The target is Prophage PSSB64-02.

Target sequence: MTYEQIRRAITARMVAFTGIEQERIFYPNAQYPAQNQDGSGVFKPPADGLWCRLHIQHATAFMAGMADQPYTRKPGIIVVQCFARLRTGMRGLNELADALEAHFAYWTEGDLECIEASQVDAGEYEGFYQINVNIRFPRRLNLKHPSGPP

Starting minibinder sequence: SEKMRREFEEIIKNASPNVKKEARILYNLDSPDLGDDEEEKQFVLYLIRELVAELSRKERRERRRRHHQ

Computed backbone of the complex, before any changes:
Amino acid sequence: MTYEQIRRAITARMVAFTGIEQERIFYPNAQYPAQNQDGSGVFKPPADGLWCRLHIQHATAFMAGMADQPYTRKPGIIVVQCFARLRTGMRGLNELADALEAHFAYWTEGDLECIEASQVDAGEYEGFYQINVNIRFPRRLNLKHPSGPP
Amino acid sequence: SEKMRREFEEIIKNASPNVKKEARILYNLDSPDLGDDEEEKQFVLYLIRELVAELSRKERRERRRRHHQ
């Protein structure tokens, strides 16, 4: 898969996510909905409730290819940055993280193969508390032997 | 573009209102970035077909679960 095919596949998977409203999910370098931008086009987060932002982080060429054939998988990380208003507790963010894990962990599309998710607490950001949900898609999944001998 | 839009509308025509809404979100995320490559266009339409199928299955499961509770 090309980098663009990977982005499109991950984007489609995120649109399939039902753990929060699609209006609360923001995609890389996409046009914001009218209610989520000001008159200058600057991002305006939802007034209340959770929201999240999708990012895709690809591994370097050295990590991707030097031990394997050059046309194998392009590894990386799906990063979902999840936000709640400060002083609203952690339950919503943890429930969202659990739903994201259930949705993305071990998901496959062609040669794009995800493994388990992890959560990283990122702390306070501009009036929000942030966590990151990271879902890795490695070069090779057979290191785990998912379809072992009969 | 106009052909791509017609193919998209055909894919979603029998989907529920909510599934159509979600499919349009995906279409709008990818349609501005499409090149002229027919293979690229068919990959996007493939992803939309998969999305429609998955969301429709989820709706059927939710209706059955609510019915049995």
């Amino acid at each position: 898969m090309t980098y663009e095919q990977i982005r499109r596949a991950i984007t489609a998977r995120m649109v399939a996510f039902t753990g929060i409203e699609q209006e609360r999910i923001f995609y890389p370098n996409a046009q914001y909905p009218a209610q989520n931008q000001d008159g200058s086009g600057v991002f305006k987060p939802p007034a209340d409730g959770l929201w999240c932002r999708l990012h895709i982080q690809h591994a370097t060429a050295f990590m991707a290819g030097m031990a394997d054939q050059p046309y194998t998988r392009k590894p990386g990380i799906i990063v979902v940055q999840c936000f709640a208003r400060l002083r609203t507790g952690m339950r919503g963010l943890n429930e969202l993280a659990d739903a994201l894990e259930a949705h993305f962990a071990y998901w496959t599309e062609g040669d794009l193969e995800c493994i388990e998710a992890s959560q990283v607490d990122a702390g306070e950001y501009e009036g929000f508390y942030q966590i990151n949900v990271n879902i890795r898609f490695p070069r090779r999944l057979n290191l785990k032997h998912p379809s072992g001998p009969p | 573009s106009e052909k791509m839009r017609r193919e998209f509308e055909e894919i979603i025509k029998n989907a529920s209102p909510n599934v159509k809404k979600e499919a349009r979100i995906l279409y709008n995320l990818d349609s501005p970035d499409l090149g002229d490559d027919e293979e690229e266009k068919q990959f996007v339409l493939y992803l939309i077909r998969e999305l429609v199928a998955e969301l429709s299955r989820k709706e059927r499961r939710e209706r059955r679960r609510r019915h049995h509770q």

All structures and binding outcomes described here are computed predictions, and none has been measured.

Under E40M/R63Q, predicted binding to the target is better. In the starting binder, E40 on helix 3 forms a salt bridge with target R8 but also lies near the negatively charged target E4. M40 gives up the salt bridge and packs against target E4, Q5 and R8, so it plausibly relieves a repulsion while covering the carbon-rich stems of these polar side chains. Binder D30 also gains a backbone hydrogen bond with target R8. Binder position 63 has no lasting contact before or after, which makes M40 the likelier contributor, though the two are not separated. Both mutations are carried forward in the current lead.

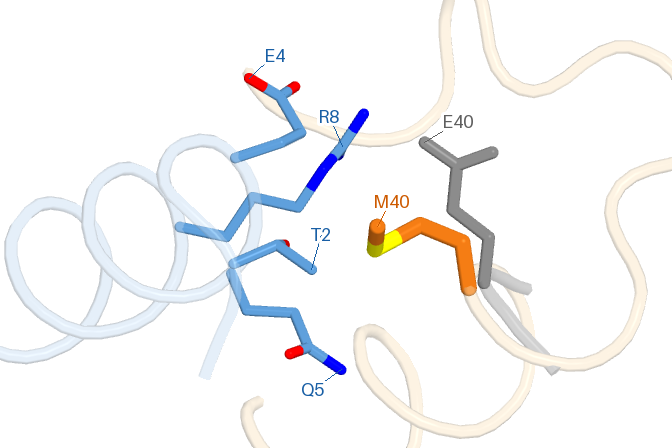
E40M beside target T2, E4, Q5 and R8, with the old side chain in gray, the new one in orange and target residues in blue. The close-ups each come from a single predicted structure, whose polar contacts are dashed; only those that persist from model to model count as bonds in the text.

Adding E50K/L51V to the current lead should make binding tighter. On helix 3, binder E50 sits close to the like-charged target E109, and K50 turns that encounter into a salt bridge. Next door, the smaller V51 rests on target A12 and A16, where L51 rested on V15 and A16. Binder I25 loses its contact with target V15. Better charge pairing, a better fit over the alanines, or both could account for the gain. This mutant becomes the current lead.

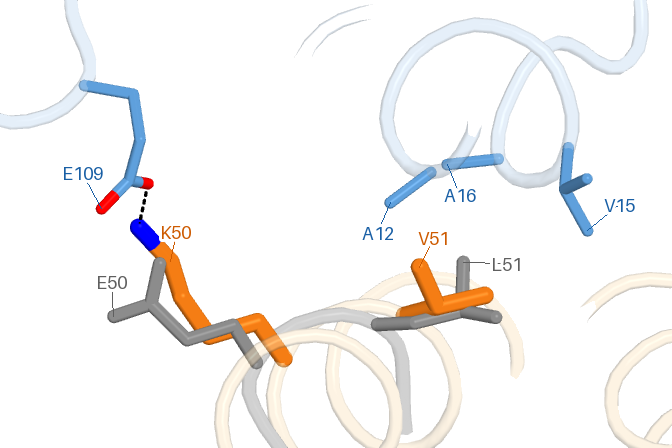
L51V and E50K with target A12, V15, A16 and E109.

What D30W/F43S produces in the prediction is far weaker binding. In the current lead, D30 on helix 2 forms salt bridges with target R7 and R8, and F43 on helix 3 lies against target Q5. The mutant cannot be placed reliably on the target, so there are no new contacts to interpret. Tryptophan may be too bulky, or serine may remove needed packing. Neither mutation is kept.

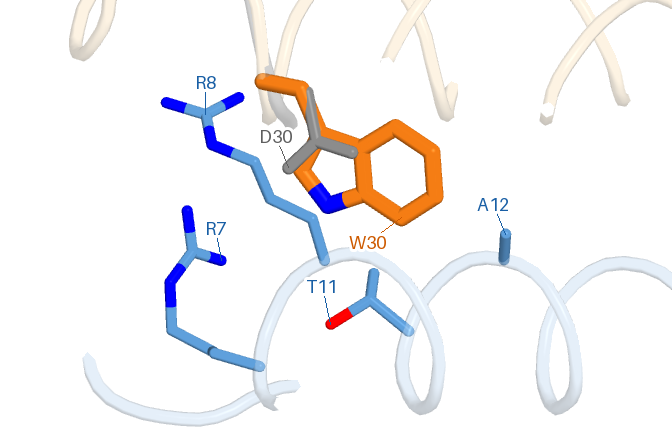
D30W, overlaid on the earlier design's pose, with target R7, R8, T11 and A12.

The prediction for L34Y/E54R puts its effect on binding at roughly nil. Binder L34, in the loop between helices 2 and 3, leans on target R8, whereas Y34 packs and hydrogen bonds with both E4 and R8. On helix 3, binder E54 has a salt bridge with target R13. R54 touches target H103 but sets one positive charge beside another, and binder K58 loses its hydrogen bond to the backbone of target A16. A gain in the loop may be cancelling a loss on the helix. The current lead stays as it is.

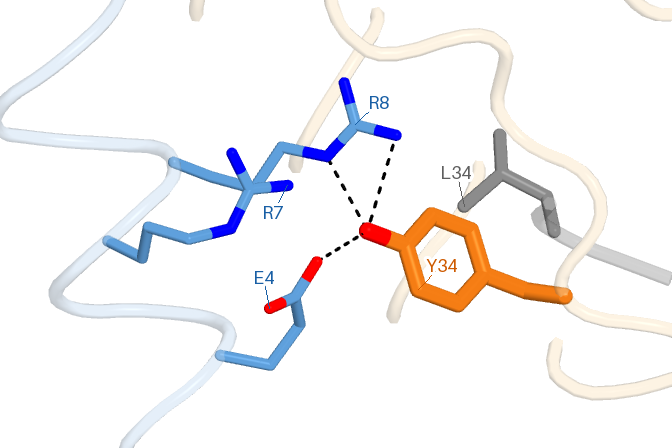
L34Y with target E4, R7 and R8.

In modelled binding, the M40E/E54K mutant is impaired. Restoring binder E40 recovers the salt bridge with target R8 but sacrifices the packing on E4 and Q5. Binder K54 faces target R13 with a like charge, and binder K58 again loses its hydrogen bond to target A16. Packing on target R8 also shifts, with binder F43 gaining it and D30 losing it. Either mutation could be responsible, and both are dropped.

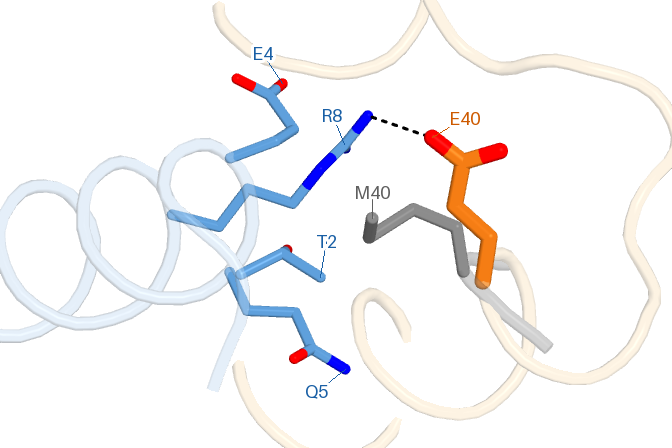
M40E with target T2, E4, Q5 and R8.

The computed binding call for D30L is a large gain. Binder L30 cannot make the aspartate's salt bridges with target R7 and R8, but it keeps the backbone hydrogen bond and packing with R8 and adds packing against target T11. Binder I25 loses touch with target Q22. Because this is a single mutation, the credit belongs to leucine. A likely reason is that a nonpolar side chain fitted between an arginine stem and a threonine is worth more here than charge pairs, which must compete with water. L30 joins the current lead.

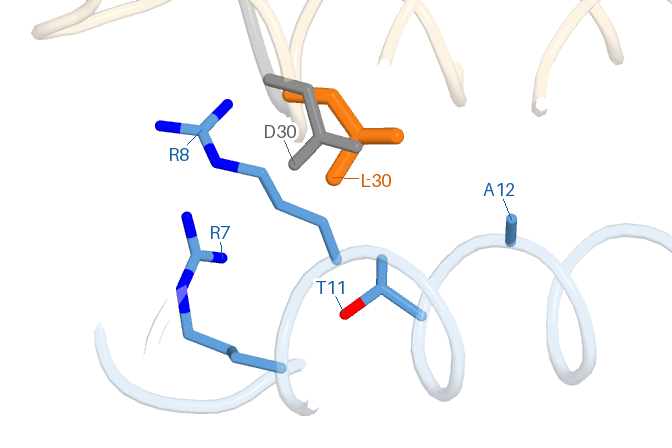
D30L with target R7, R8, T11 and A12.

Under L34V/K58Q, binding is predicted to be worse. The shorter V34 in the binder's loop only grazes target R8, which L34 packs against. On helix 3, binder Q58 keeps the lysine's hydrogen bond to the target A16 backbone and its packing on T18, and adds a hydrogen bond to T18. The lost loop packing is the more visible cost, although removing the lysine's charge may matter too. The mutant is set aside.

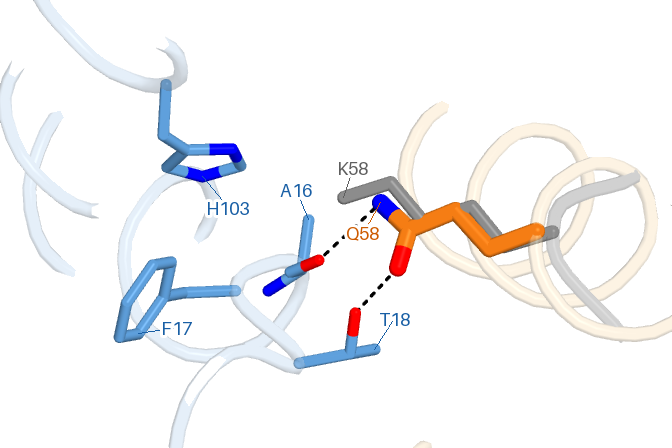
K58Q with target A16, F17, T18 and H103.

Adding L29M to the binder is expected to make binding much weaker. L29 on helix 2 nestles against target T11 and Y27, and with methionine there the prediction yields no dependable bound arrangement. Both residues are hydrophobic and similar in size, so the site may depend on leucine's branched shape, though there are no new contacts to confirm this. The current lead keeps L29.

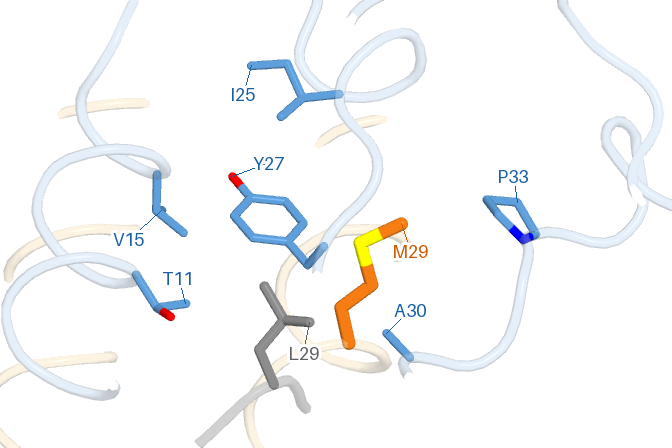
L29M with target T11, V15, I25, Y27, A30 and P33.

What E54K produces on its own is weaker predicted binding. The binder's salt bridge to target R13 gives way to neighboring positive charges, and binder K58 loses its hydrogen bond to the target A16 backbone. K54 does pack on A16, but apparently not well enough to compensate. This isolates a cost that may also have been present in the earlier double mutants with a positive charge at this position. E54 stays.

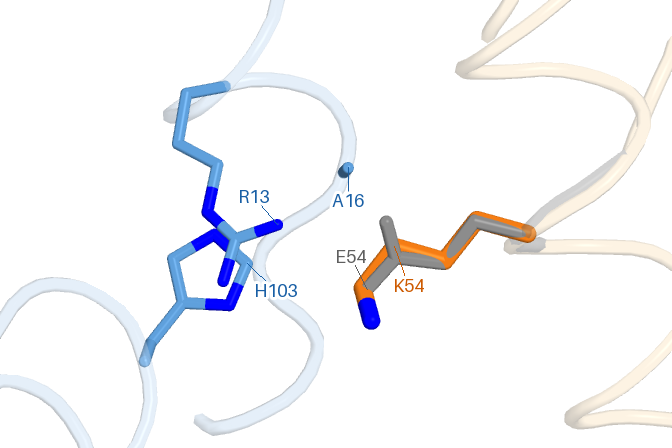
E54K with target R13, A16 and H103.

For M40Q/Y46N, the computed effect on binding is about neutral. Binder Q40 touches only target Q5, where methionine also covered E4 and R8. On the same helix, binder Y46 packs and hydrogen bonds with target E109, while N46 has no persistent partner. New contacts elsewhere may make up the difference: binder L29 and P32 gain backbone hydrogen bonds with target R7 and R8, respectively, and binder L47 reaches target E109. With no clear advantage, the pair is not carried forward.

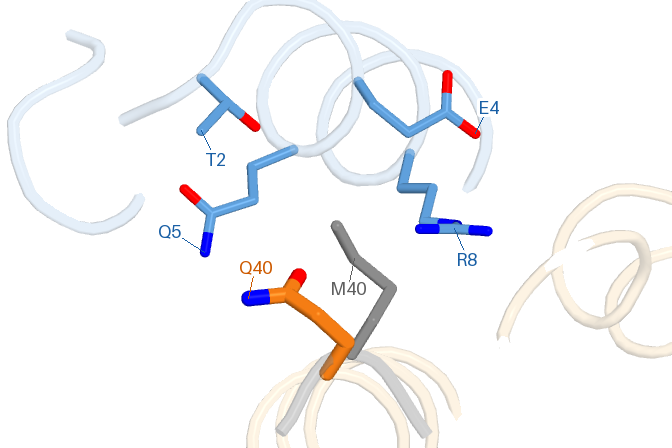
M40Q with target T2, E4, Q5 and R8.

In predicted binding, the L47M/L55M mutant is severely impaired. Binder L47, in the middle of helix 3, sits on target R8, A9 and A12, and M47 keeps the alanines but trades R8 for E109. Farther along, binder position 55 moves from target A16 to V15. Binder Y46 loses its hold on target E109, and binder V51 loses target V15. The longer, more flexible methionines seem to disturb packing along the helix, though their shares of the loss are unknown. Both leucines are retained.

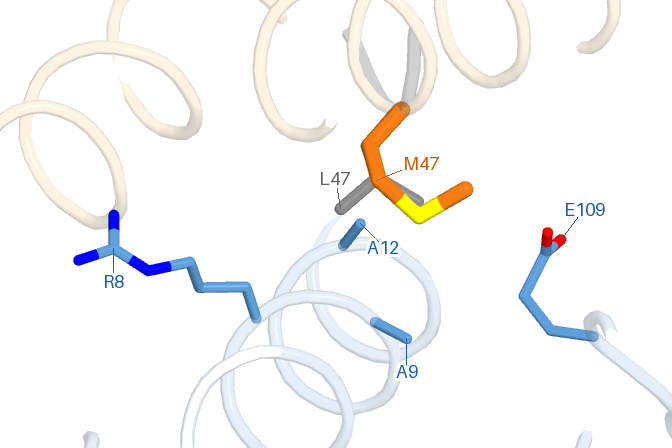
L47M with target R8, A9, A12 and E109.

The modelled binding call for L30V/E54I is a large loss. The current lead uses L30 to pack on target R8 and T11 and E54 to pair with target R13, while the mutant has no trustworthy placement at all. Valine has less reach than leucine, isoleucine cannot form a salt bridge, and both branch close to the backbone, which helices tend to disfavor. Any of these could contribute, and the mutant is discarded.

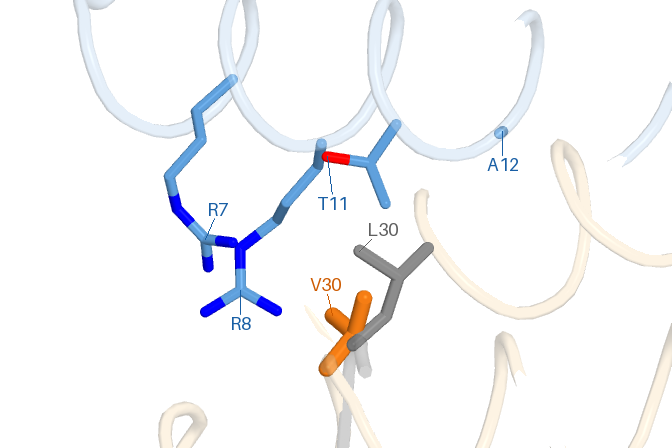
L30V, overlaid on the earlier design's pose, with target R7, R8, T11 and A12.

Under L47Y, computed binding is far worse. The binder's leucine fits against target R8, A9 and A12, but the tyrosine version cannot be positioned with confidence. Alanines let a partner approach the target's backbone closely, so there is probably little room for a large, rigid ring with a polar tip. L47 remains in the current lead.

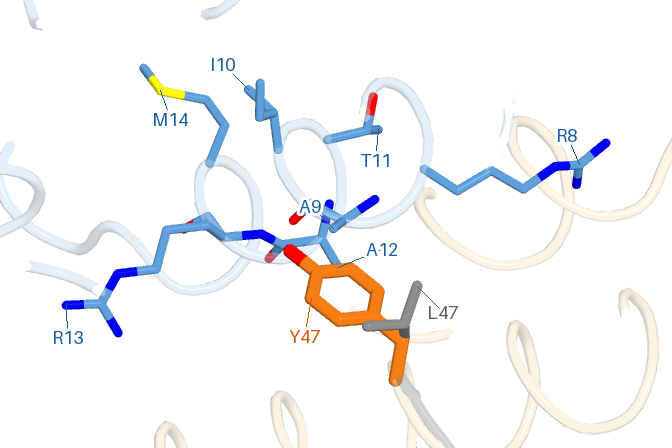
L47Y, overlaid on the earlier design's pose, with target R8, A9, I10, T11, A12, R13 and M14.

Adding Y46W to the binder should, by prediction, make binding weaker. W46 still lies against target E109 but lacks the hydrogen bond that tyrosine makes to it. That bond may be part of the explanation, yet Y46N also lost it with no net penalty when paired with M40Q. The difference could lie in tryptophan's bulk, or in the absence here of compensating contacts elsewhere. Y46 is kept.

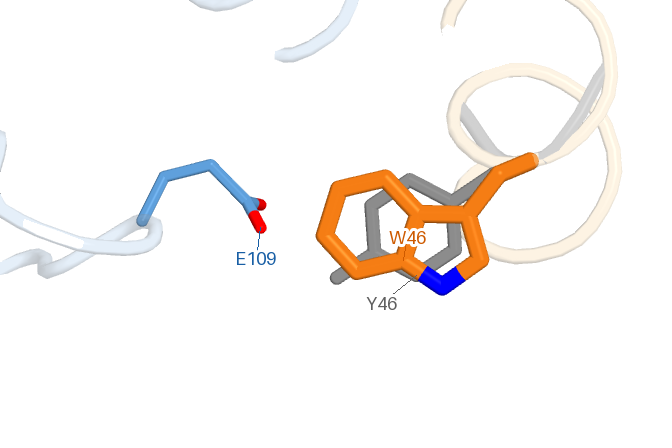
Y46W with target E109.

What L30N/V51L produces is much weaker modelled binding. Binder N30 preserves the backbone hydrogen bond and packing with target R8 but no longer packs on T11. Binder L51 contacts target V15 and A16, whereas V51 in the current lead covers those and A12. Binder I25 regains target V15 and Q22, and binder K58 slips off target T18. The result fits a preference for leucine at 30 and valine at 51, without showing how much each matters. The current lead is unchanged.

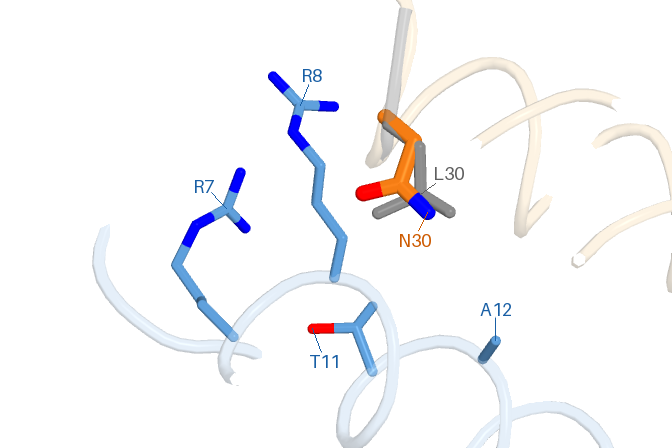
L30N with target R7, R8, T11 and A12.

The prediction for P32W gives its effect on binding as strongly unfavorable. This binder loop position only brushes target R8, whether it holds proline or tryptophan, so its own contacts do not explain the result. Elsewhere, binder V44 loses target R8 and binder V51 loses target V15. Proline restricts the backbone and may help the loop hold the two helices in register. P32 is retained.

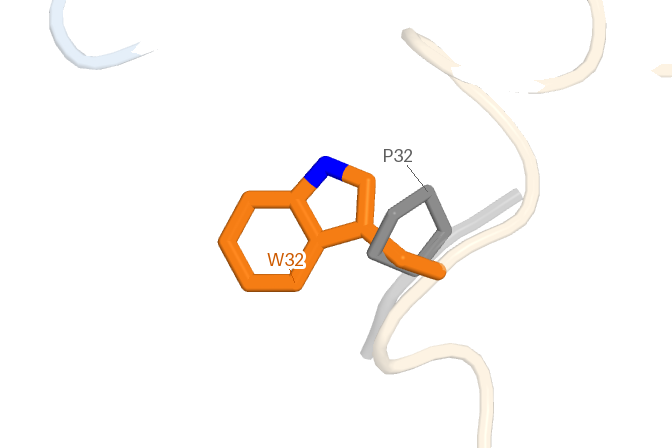
P32W, with no target residue near enough to be drawn.

Binding-wise, the L29D/L34Q mutant is predicted to be greatly impaired. Binder D29 exchanges packing on target T11 and Y27 for a salt bridge with R7, and binder Q34 loses the leucine's contact with target R8. Binder D36 gains a salt bridge with target R8 and binder E54 picks up target A16, while binder M40 loses target E4. The new charge pairs appear to be poor substitutes for nonpolar packing, echoing the result at position 30. Neither mutation is adopted.

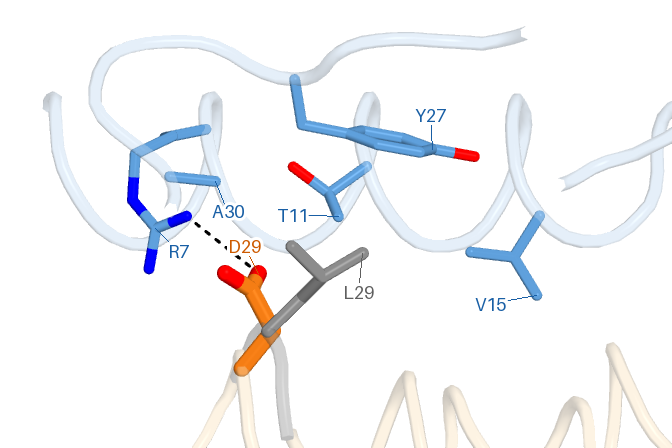
L29D with target R7, T11, V15, Y27 and A30.

The best design overall is D30L/E40M/E50K/L51V/R63Q. It is predicted to bind far better than the starting design, and its interface is modelled with confidence.

Final sequence: SEKMRREFEEIIKNASPNVKKEARILYNLLSPDLGDDEEMKQFVLYLIRKVVAELSRKERREQRRRHHQ

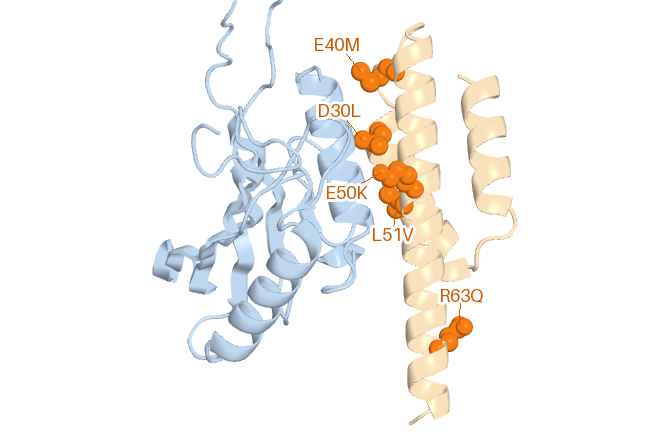
The whole final complex, with the target in pale blue, the binder in pale orange and the side chains that differ from the start as orange spheres.

The predictions favor a binder that lays closely fitting nonpolar side chains along the target helix bearing R8, A9, T11, A12, V15 and A16. The clearest evidence is for leucine at binder positions 29, 30 and 47, each supported by a single mutation. Binder L26, V44 and L55 also pack on this surface. L34, M40 and V51 extend the coverage, although they were varied only in pairs, and glutamine at 40 and tyrosine at 34 each appear in a neutral mutant. Despite its charge, target R8 seems best treated as a surface to pack against.

Around this core, the predictions favor matched polar partners: binder E54 opposite target R13, binder Y46 and probably K50 beside target E109, and binder K58 donating a hydrogen bond to the target A16 backbone. They also favor keeping proline at binder position 32. The changes to avoid are a positive charge at binder position 54, a large ring at 47, tryptophan at 32 or 46, methionine at 29, and any trade of leucine packing for salt bridges with target R7 or R8.